The target is a DUF86 domain-containing protein from Bacillota.

Target sequence: MTGKDRIILQKISTYIDDVIQYIDGFSFENFMADKKTISASAFSVSQIGELAKEISRDTQEKHDHIPWKSIRGMRNKIVHDYENIDLAVLWGTITKSLPELARQINAVLYQEIEEINILDDEEATKSER

Starting antibody Fv, numbered sequentially along each chain: VH: QVQLQESGPGLVKPSETLSLTCTVSGFSDISSEIHWVRQAPGKGLEWLGVIGEFGLQNYNTPFTSRLTISVDTSKNQFSLKLSSVTAADTAVYYCARLGGGAFDHWGQGTLVTVSS VL: EIVLTQSPDFQSVTPKEKVTITCRASQSVKSDLHWYQQKPDQSPKLLIKHASKLESGIPSRFSGSGSGTDFTLTINSLEAEDAATYYCQQDKGSEDTFGQGTKLEIK

This is the structural model for those sequences.
């Protein structure tokens, strides 16, 4: 995984955390009535998709358990025509899908940290000879 | 070994909803996405959409208002519903899965005819 | 939307000849272009992925090349069983798209 890919994954994780925070404590009824929260949520979901387009092919193939193709176009079902937002799909994406995606993204980031630590330990072992 | 099988009614009346199921067998990894692709008689392939196992969805833009793709992971089943169908929706419908970034597994396809 | 345009739409070919099919993308897809073969009444079959990577079990007479917007599928020594329709497909954009197809028939 490149340094660029790691930064992109960190940004995706941040957008997910942000949108989950935006709706914290909301019912779907309250969400539908809050135009600012709807707009911020739709923007965040769209940005997650745009960021996913920039992940390298190698990283996508290494972590093929992540639904990369679903992620990068998920706004298409949410935003039908100009300015029309399907609130039920947006709400379902935030409450049902994004928490699992966040877990998968963070697992990838953790895996890369563990690989770095293993290499550092192997170098330290060689040095003690 | 992964196998995909489409099923559903072969005939649907205009203005009604087309409903199909893709059953996946031999699938031990929960990380895959299922795509739907169709082909009108004598025509080319048309990508409809994709769903991942978390329920994240991506749709071909002309279909976003009529198409719903869903997943039931407990049954390894993926569903497609296309509302308000016309004769233009007559096609062979395939489900397909990625391997290494390309569609390496396809179902046999099921013909759906939209006719009065 | 990324439009893929194949050439030719149809070609009548003689066995053992070299056949070239092209696919042009309306914008760069880098190497995210794949080739499929479809015989009558059959599902599509993956031949080439990522522009040039031959899928396991596909005969070596098939090859792919190109990047960006211009891609080529080549059959170096056509066999009678290669009569089929060939499709390119891209997955760089937010939506997947297919070319319109190229039908090869045996003379």
């Amino acid at each position: 995984m490149t340094g660029k890919d790691r930064i992109i994954l960190q940004k995706i994780s941040t957008y997910i955390d942000d949108v989950i925070q935006y709706i914290d404590g909301f019912s779907f009824e309250n969400f539908m009535a809050d135009k600012k929260t709807i707009s911020a949520s739709a923007f965040s979901v769209s940005q997650i998709g745009e960021l996913a387009k920039e992940i390298s092919r190698d990283t996508q193939e290494k972590h093929d358990h992540i639904p990369w193709k679903s992620i990068r176009g998920m706004r298409n079902k949410i935003v039908h025509d100009y300015e029309n937002i399907d609130l039920a799909v947006l709400w379902g994406t935030i409450t049902k899908s994004l928490p699992e995606l966040a877990r998968q993204i963070n697992a990838v980031l953790y895996q890369e940290i563990e690989e770095i630590n293993i290499l550092d330990d192997e170098e330290a072992t060689k040095s003690e000879r | 070994q992964v196998q995909l099988q489409e099923s559903g009614p072969g005939l649907v009346k205009p203005s009604e909803t087309l409903s199909l199921t893709c059953t996946v067998s031999g699938f031990s990894d929960i990380s895959s996405e299922i795509h739907w692709v169709r082909q009108a008689p004598g025509k080319g392939l048309e990508w409809l959409g994709v769903i991942g196992e978390f329920g994240l969805q991506n749709y071909n833009t002309p279909f976003t208002s009529r198409l719903t793709i869903s997943v039931d992971t407990s049954k390894n089943q993926f569903s497609l519903k296309l509302s308000s169908v016309t004769a233009a929706d007559t096609a062979v419908y395939y489900c397909a899965r990625l391997g290494g970034g390309a569609f390496d597994h396809w179902g046999q396809g099921t013909l759906v005819t939209v006719s009065s | 939307e990324i439009v893929l345009t194949q050439s030719p739409d149809f070609q009548s070919v003689t066995p053992k000849e070299k056949v070239t099919i092209t696919c042009r993308a309306s914008q760069s897809v880098k190497s995210d272009l794949h080739w499929y073969q479809q015989k009558p009444d059959q599902s599509p079959k993956l031949l080439i992925k990522h522009a040039s990577k031959l899928e396991s079990g596909i005969p070596s007479r098939f090859s792919g090349s190109g990047s960006g917007t211009d891609f080529t599928l080549t059959i170096n020594s056509l066999e009678a069983e290669d009569a089929a329709t060939y499709y390119c497909q891209q997955d760089k954009g937010s939506e997947d798209t297919f070319g319109q197809g190229t039908k090869l028939e045996i003379k």

Every structure and effect described here is a computed prediction, not a measurement.

The first mutant combines VH Glu33 to Asp, VH Leu98 to Ala, VL Gly93 to Ser and VL Ser94 to Asn. The predicted outcome is a less stable complex. VH Asp33 and VL Ser93 add hydrogen bonds around target Lys69, but VH Ala98 loses the leucine's packing against that lysine, and VH Asn58 lets go of its backbone. No single mutation can be blamed, and the starting sequence remains the working design.

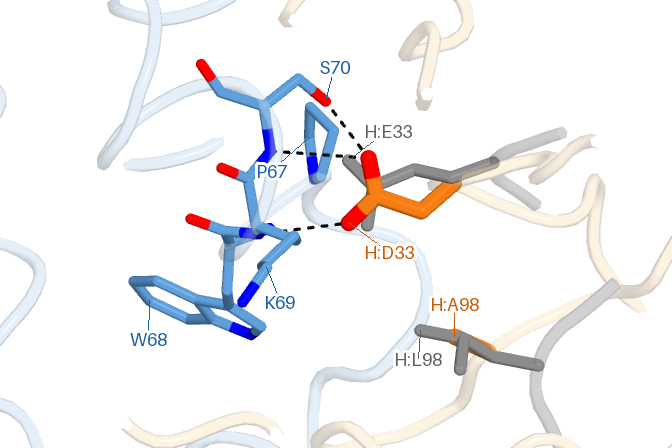
VH Glu33 to Asp and Leu98 to Ala beside target Pro67 through Ser70, with old side chains gray, new ones orange and target residues blue. Dashes in these pictures mark polar contacts in a single prediction; the discussion ignores those that don't recur across predictions.

Grafting VH Gly101 to Trp onto the working design loosens its predicted grip. This CDR-H3 glycine only grazes the target, whereas tryptophan lies against target Arg57 and Glu61 and hydrogen-bonds to the latter. VL His50 loses its own bond to Glu61, so the ring may be displacing a useful partner. Glycine stays.

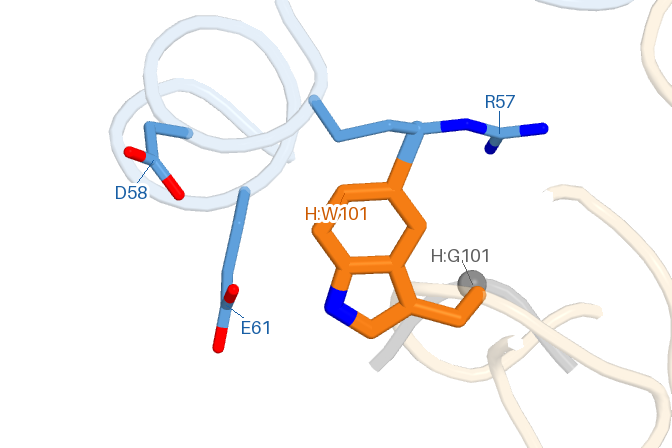
VH Gly101 to Trp near target Arg57, Asp58 and Glu61.

For VH Phe54 to Gln, the computed verdict is beneficial. In CDR-H2, phenylalanine rests on target Pro67, Glu100, Leu101 and Gln104. Glutamine gives up Leu101 but adds hydrogen bonds to target Gln104 and the His65 backbone, suggesting that an amide suits this partly polar patch. The mutation enters the working design.

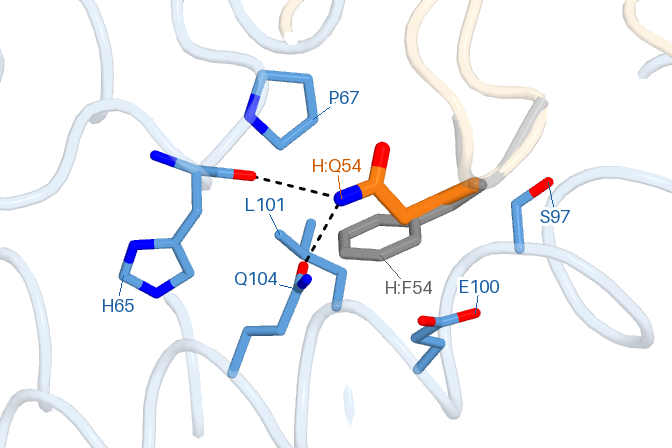
VH Phe54 to Gln among target His65, Pro67, Glu100 and Gln104.

VH Leu56 to Ile strengthens predicted binding. Both residues bond through their backbone to target Ser70 and touch Ser97 and Leu101, but isoleucine also nestles against Ser70, Ile71 and Met74. Branching closer to the backbone seems to fill this largely hydrophobic site better. It is carried forward.

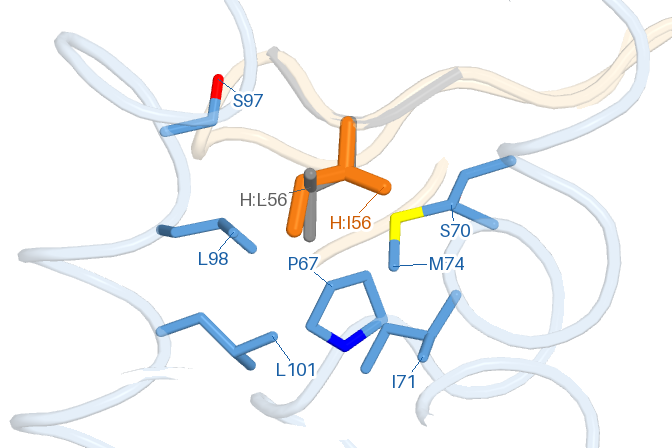
VH Leu56 to Ile among target Ser70, Ile71, Met74, Ser97 and Leu101.

The mutant containing VH Glu33 to Asp as its only new change is predicted to bind far more loosely. In CDR-H1, glutamate lies against target Lys69 and hydrogen-bonds to the backbone of Lys69 and Ser70. Aspartate keeps only the Pro67 contact and the bond to the Ser70 side chain. Its shorter reach is a plausible cause, although it does reach that backbone in the first mutant, so context matters. Glutamate stays.

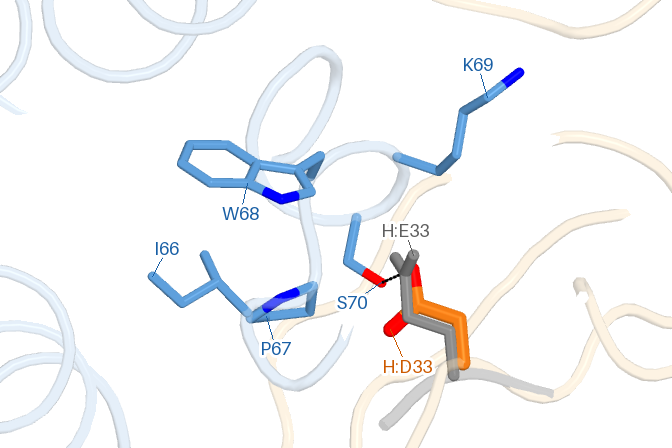
VH Glu33 to Asp beside target Pro67, Lys69 and Ser70.

Given VH Glu33 to Asn, VH Gly55 to Gln, VH Leu98 to Gln and VL Asp91 to Glu, the binder is expected to bind much worse. VH Asn33 holds none of the glutamate's contacts, and VH Gln98 only brushes target Lys69. VL Glu91 trades a salt bridge with target Lys69 for one with Arg72. Losing VH Glu33 is a likely contributor, though it is not isolated here. All four are dropped.

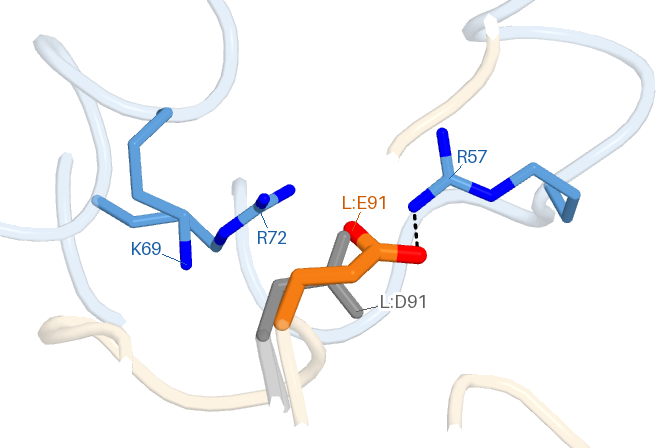
VL Asp91 to Glu among target Arg57, Lys69 and Arg72.

VL Asp91 to Thr leaves the modelled complex about as stable as before. This CDR-L3 position loses its salt bridges to target Arg57 and Lys69, while its backbone gains a hydrogen bond to Lys69. New bonds from VL Ser31 and VL Gly93 to those target residues may compensate. The working design keeps aspartate.

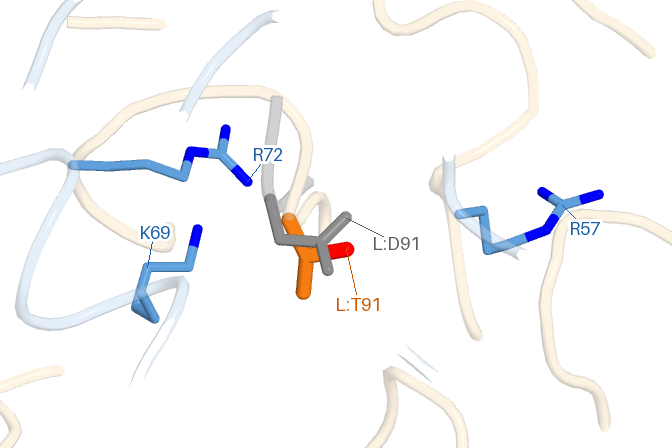
VL Asp91 to Thr among target Arg57, Lys69 and Arg72.

Adding VH Glu53 to Tyr leaves the predicted grip essentially unchanged. Neither side chain makes lasting contact with the target, which may explain the tolerance, even though VH Ser32 and VH Gln54 lose their hold on target His65. The mutant is set aside.

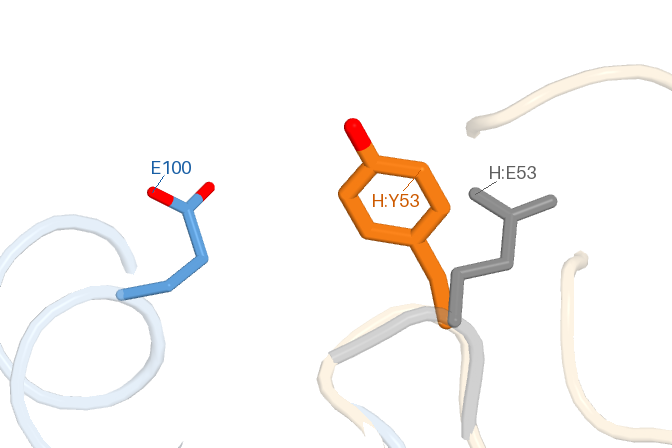
VH Glu53 to Tyr, shown with target Glu100.

For VH Asn58 to Tyr, the computed verdict is detrimental. In CDR-H2, asparagine hydrogen-bonds to target Asn76 and the Lys69 backbone. Tyrosine leans on target Gly73 and Asn76 but makes neither bond, so packing appears a poor substitute for the small amide. Asparagine stays.

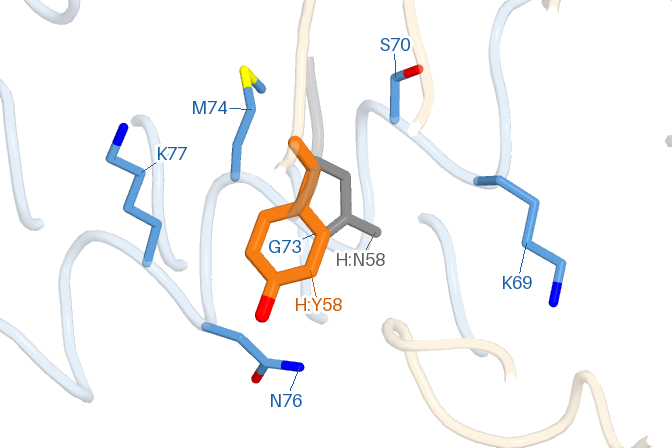
VH Asn58 to Tyr near target Lys69, Gly73 and Asn76.

VH Ile51 to Leu sharply weakens predicted binding. Either residue merely skims target Ser70, so direct contacts do not explain the result. VH Ser32 loses target His65 and VH Glu33 loses its bond to the target Lys69 backbone, hinting that the isoleucine supports the neighbouring loop. The mutation is discarded.

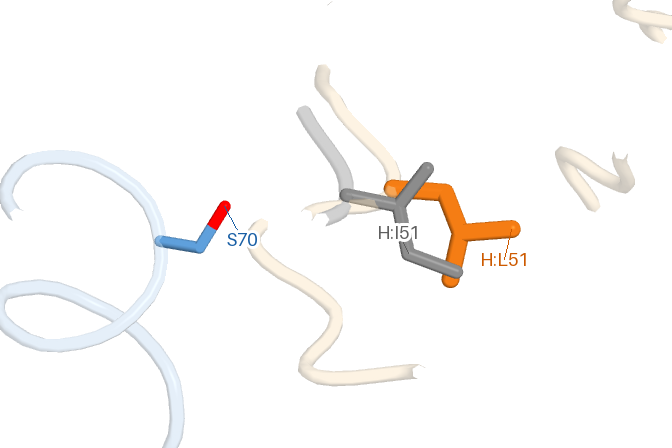
VH Ile51 to Leu near target Ser70.

The sequence containing VH Asn58 to Pro is predicted to bind much more loosely. It cannot be placed reliably on the target, so its contacts are unknown. Proline lacks the amide that links target Lys69 and Asn76, and its ring may also distort the binder's backbone. Asparagine again stays.

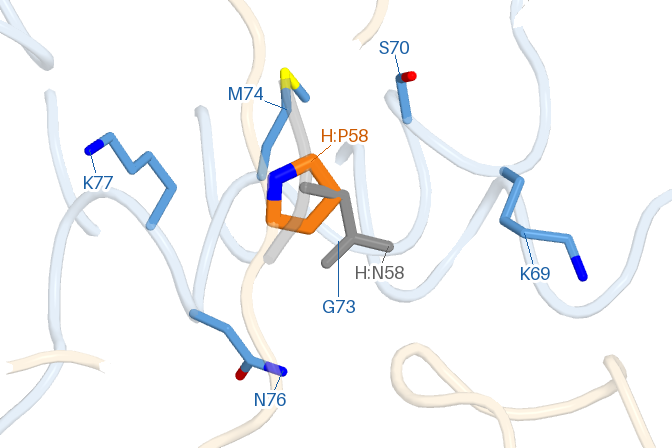
VH Asn58 to Pro, shown with target Lys69, Gly73 and Asn76.

If the binder receives VH Ser32 to Gly, VH Glu33 to Lys, VL Asp32 to Asn and VL Asp91 to Arg, it is expected to bind far worse. No trustworthy arrangement of the complex emerges. Three acidic residues that faced target Arg57 and Lys69 are gone, two replaced by positive charges, so repulsion is a reasonable guess. None is kept.

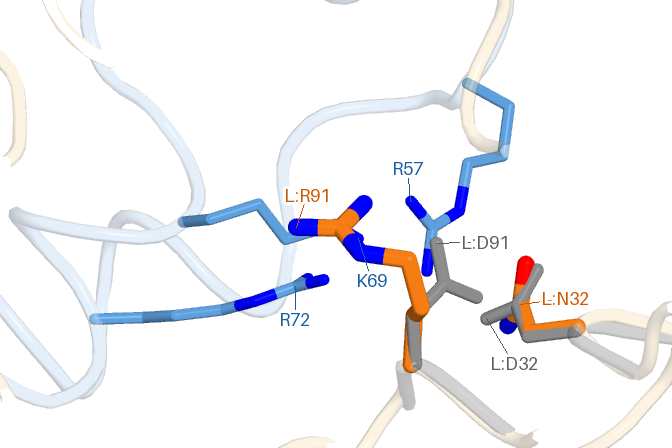
VL Asp91 to Arg and Asp32 to Asn, overlaid on the working design's pose beside target Arg57, Lys69 and Arg72.

Together, VH Glu53 to Tyr, VH Leu98 to Gln, VH Gly100 to Lys and VL Asp32 to Tyr stabilize the modelled complex. VH Lys100 settles against the oppositely charged target Glu61, which glycine hardly reached. VL Tyr32 keeps the packing against target Arg57 without the salt bridge. VH Gln98 largely releases target Lys69, and VH Tyr53 finds no steady partner. The credit cannot be divided, and all four join the working design.

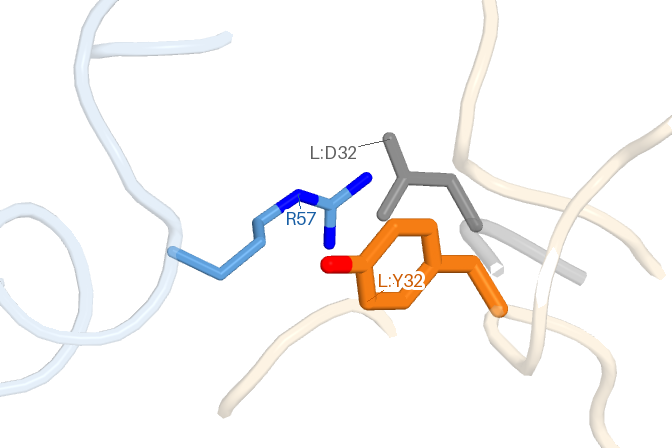
VL Asp32 to Tyr beside target Arg57.

Grafting on VH Gly52 to Ser, VH Gly55 to Glu, VH Asn58 to Gln and VL Ser94 to Thr loosens the predicted grip. VH Ser52 touches target Pro67 but loses the glycine's backbone bond to target Ser70, and VH Gln58 no longer bonds to target Asn76. These losses may outweigh a new hydrogen bond from VL Thr94 to target Lys53. The working design stands.

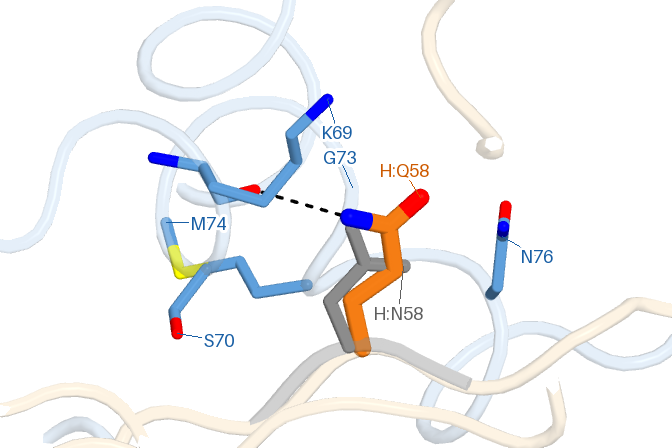
VH Asn58 to Gln near target Lys69, Ser70, Gly73 and Asn76.

For VH Gln54 to Phe, VH Ile56 to Leu, VH Gln57 to Met and VL Glu55 to Gln, the computed verdict is detrimental. The two reversions remove the hydrogen bond to target Gln104 and the packing against Ile71 and Met74, while the other two positions have little or no target contact. This agrees with the earlier single mutants, and the set is rejected.

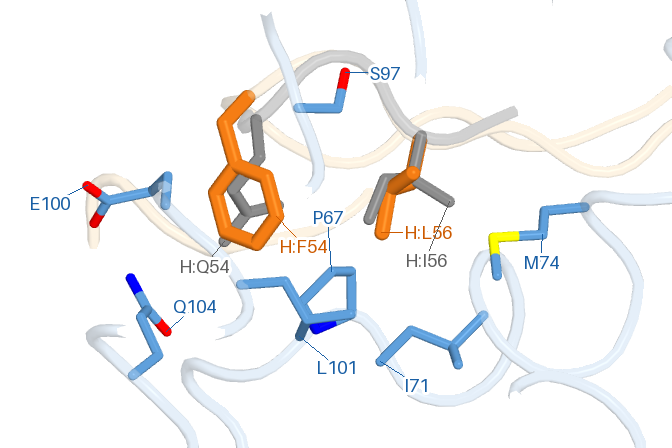
VH Ile56 to Leu and Gln54 to Phe among target Ile71, Met74, Ser97 and Gln104.

The best design carries VH Tyr53, Gln54, Ile56, Gln98 and Lys100 with VL Tyr32, and is predicted to bind far better than the start.

Final sequence: VH: QVQLQESGPGLVKPSETLSLTCTVSGFSDISSEIHWVRQAPGKGLEWLGVIGYQGIQNYNTPFTSRLTISVDTSKNQFSLKLSSVTAADTAVYYCARQGKGAFDHWGQGTLVTVSS VL: EIVLTQSPDFQSVTPKEKVTITCRASQSVKSYLHWYQQKPDQSPKLLIKHASKLESGIPSRFSGSGSGTDFTLTINSLEAEDAATYYCQQDKGSEDTFGQGTKLEIK

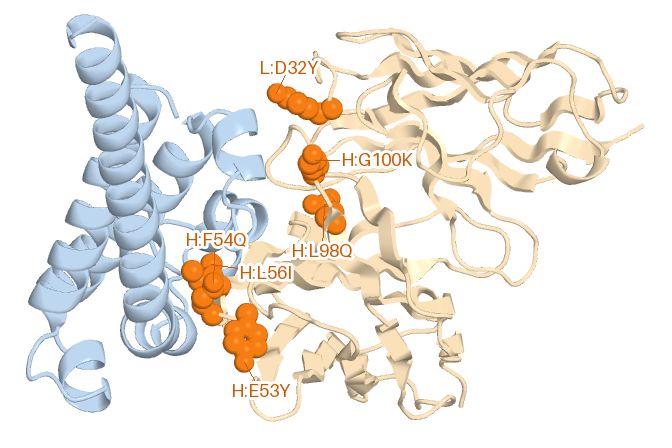
The final complex, with the target pale blue, the binder pale orange and side chains that differ from the start as orange spheres.

The predictions favor a binder that hydrogen-bonds closely to target Lys69 and Ser70. That calls for a long acidic side chain at VH Glu33 and a short amide at VH Asn58, which also reaches target Asn76. Nearby, they favor polar VH Gln54 against target Gln104 and branched, hydrophobic VH Ile56 against target Ile71 and Met74. VH Lys100 and VL Tyr32 meet target Glu61 and Arg57, but are supported only as part of a group. VL Asp91 and Asp96 supply salt bridges to target Arg57 and Lys69, although threonine is tolerated at VL 91.

The predictions argue against shortening VH Glu33, putting a ring at VH 58 or tryptophan at VH 101, and probably against pointing positive charges at target Arg57 and Lys69. They also favor keeping VH Ile51, where even leucine is costly despite almost no contact with the target.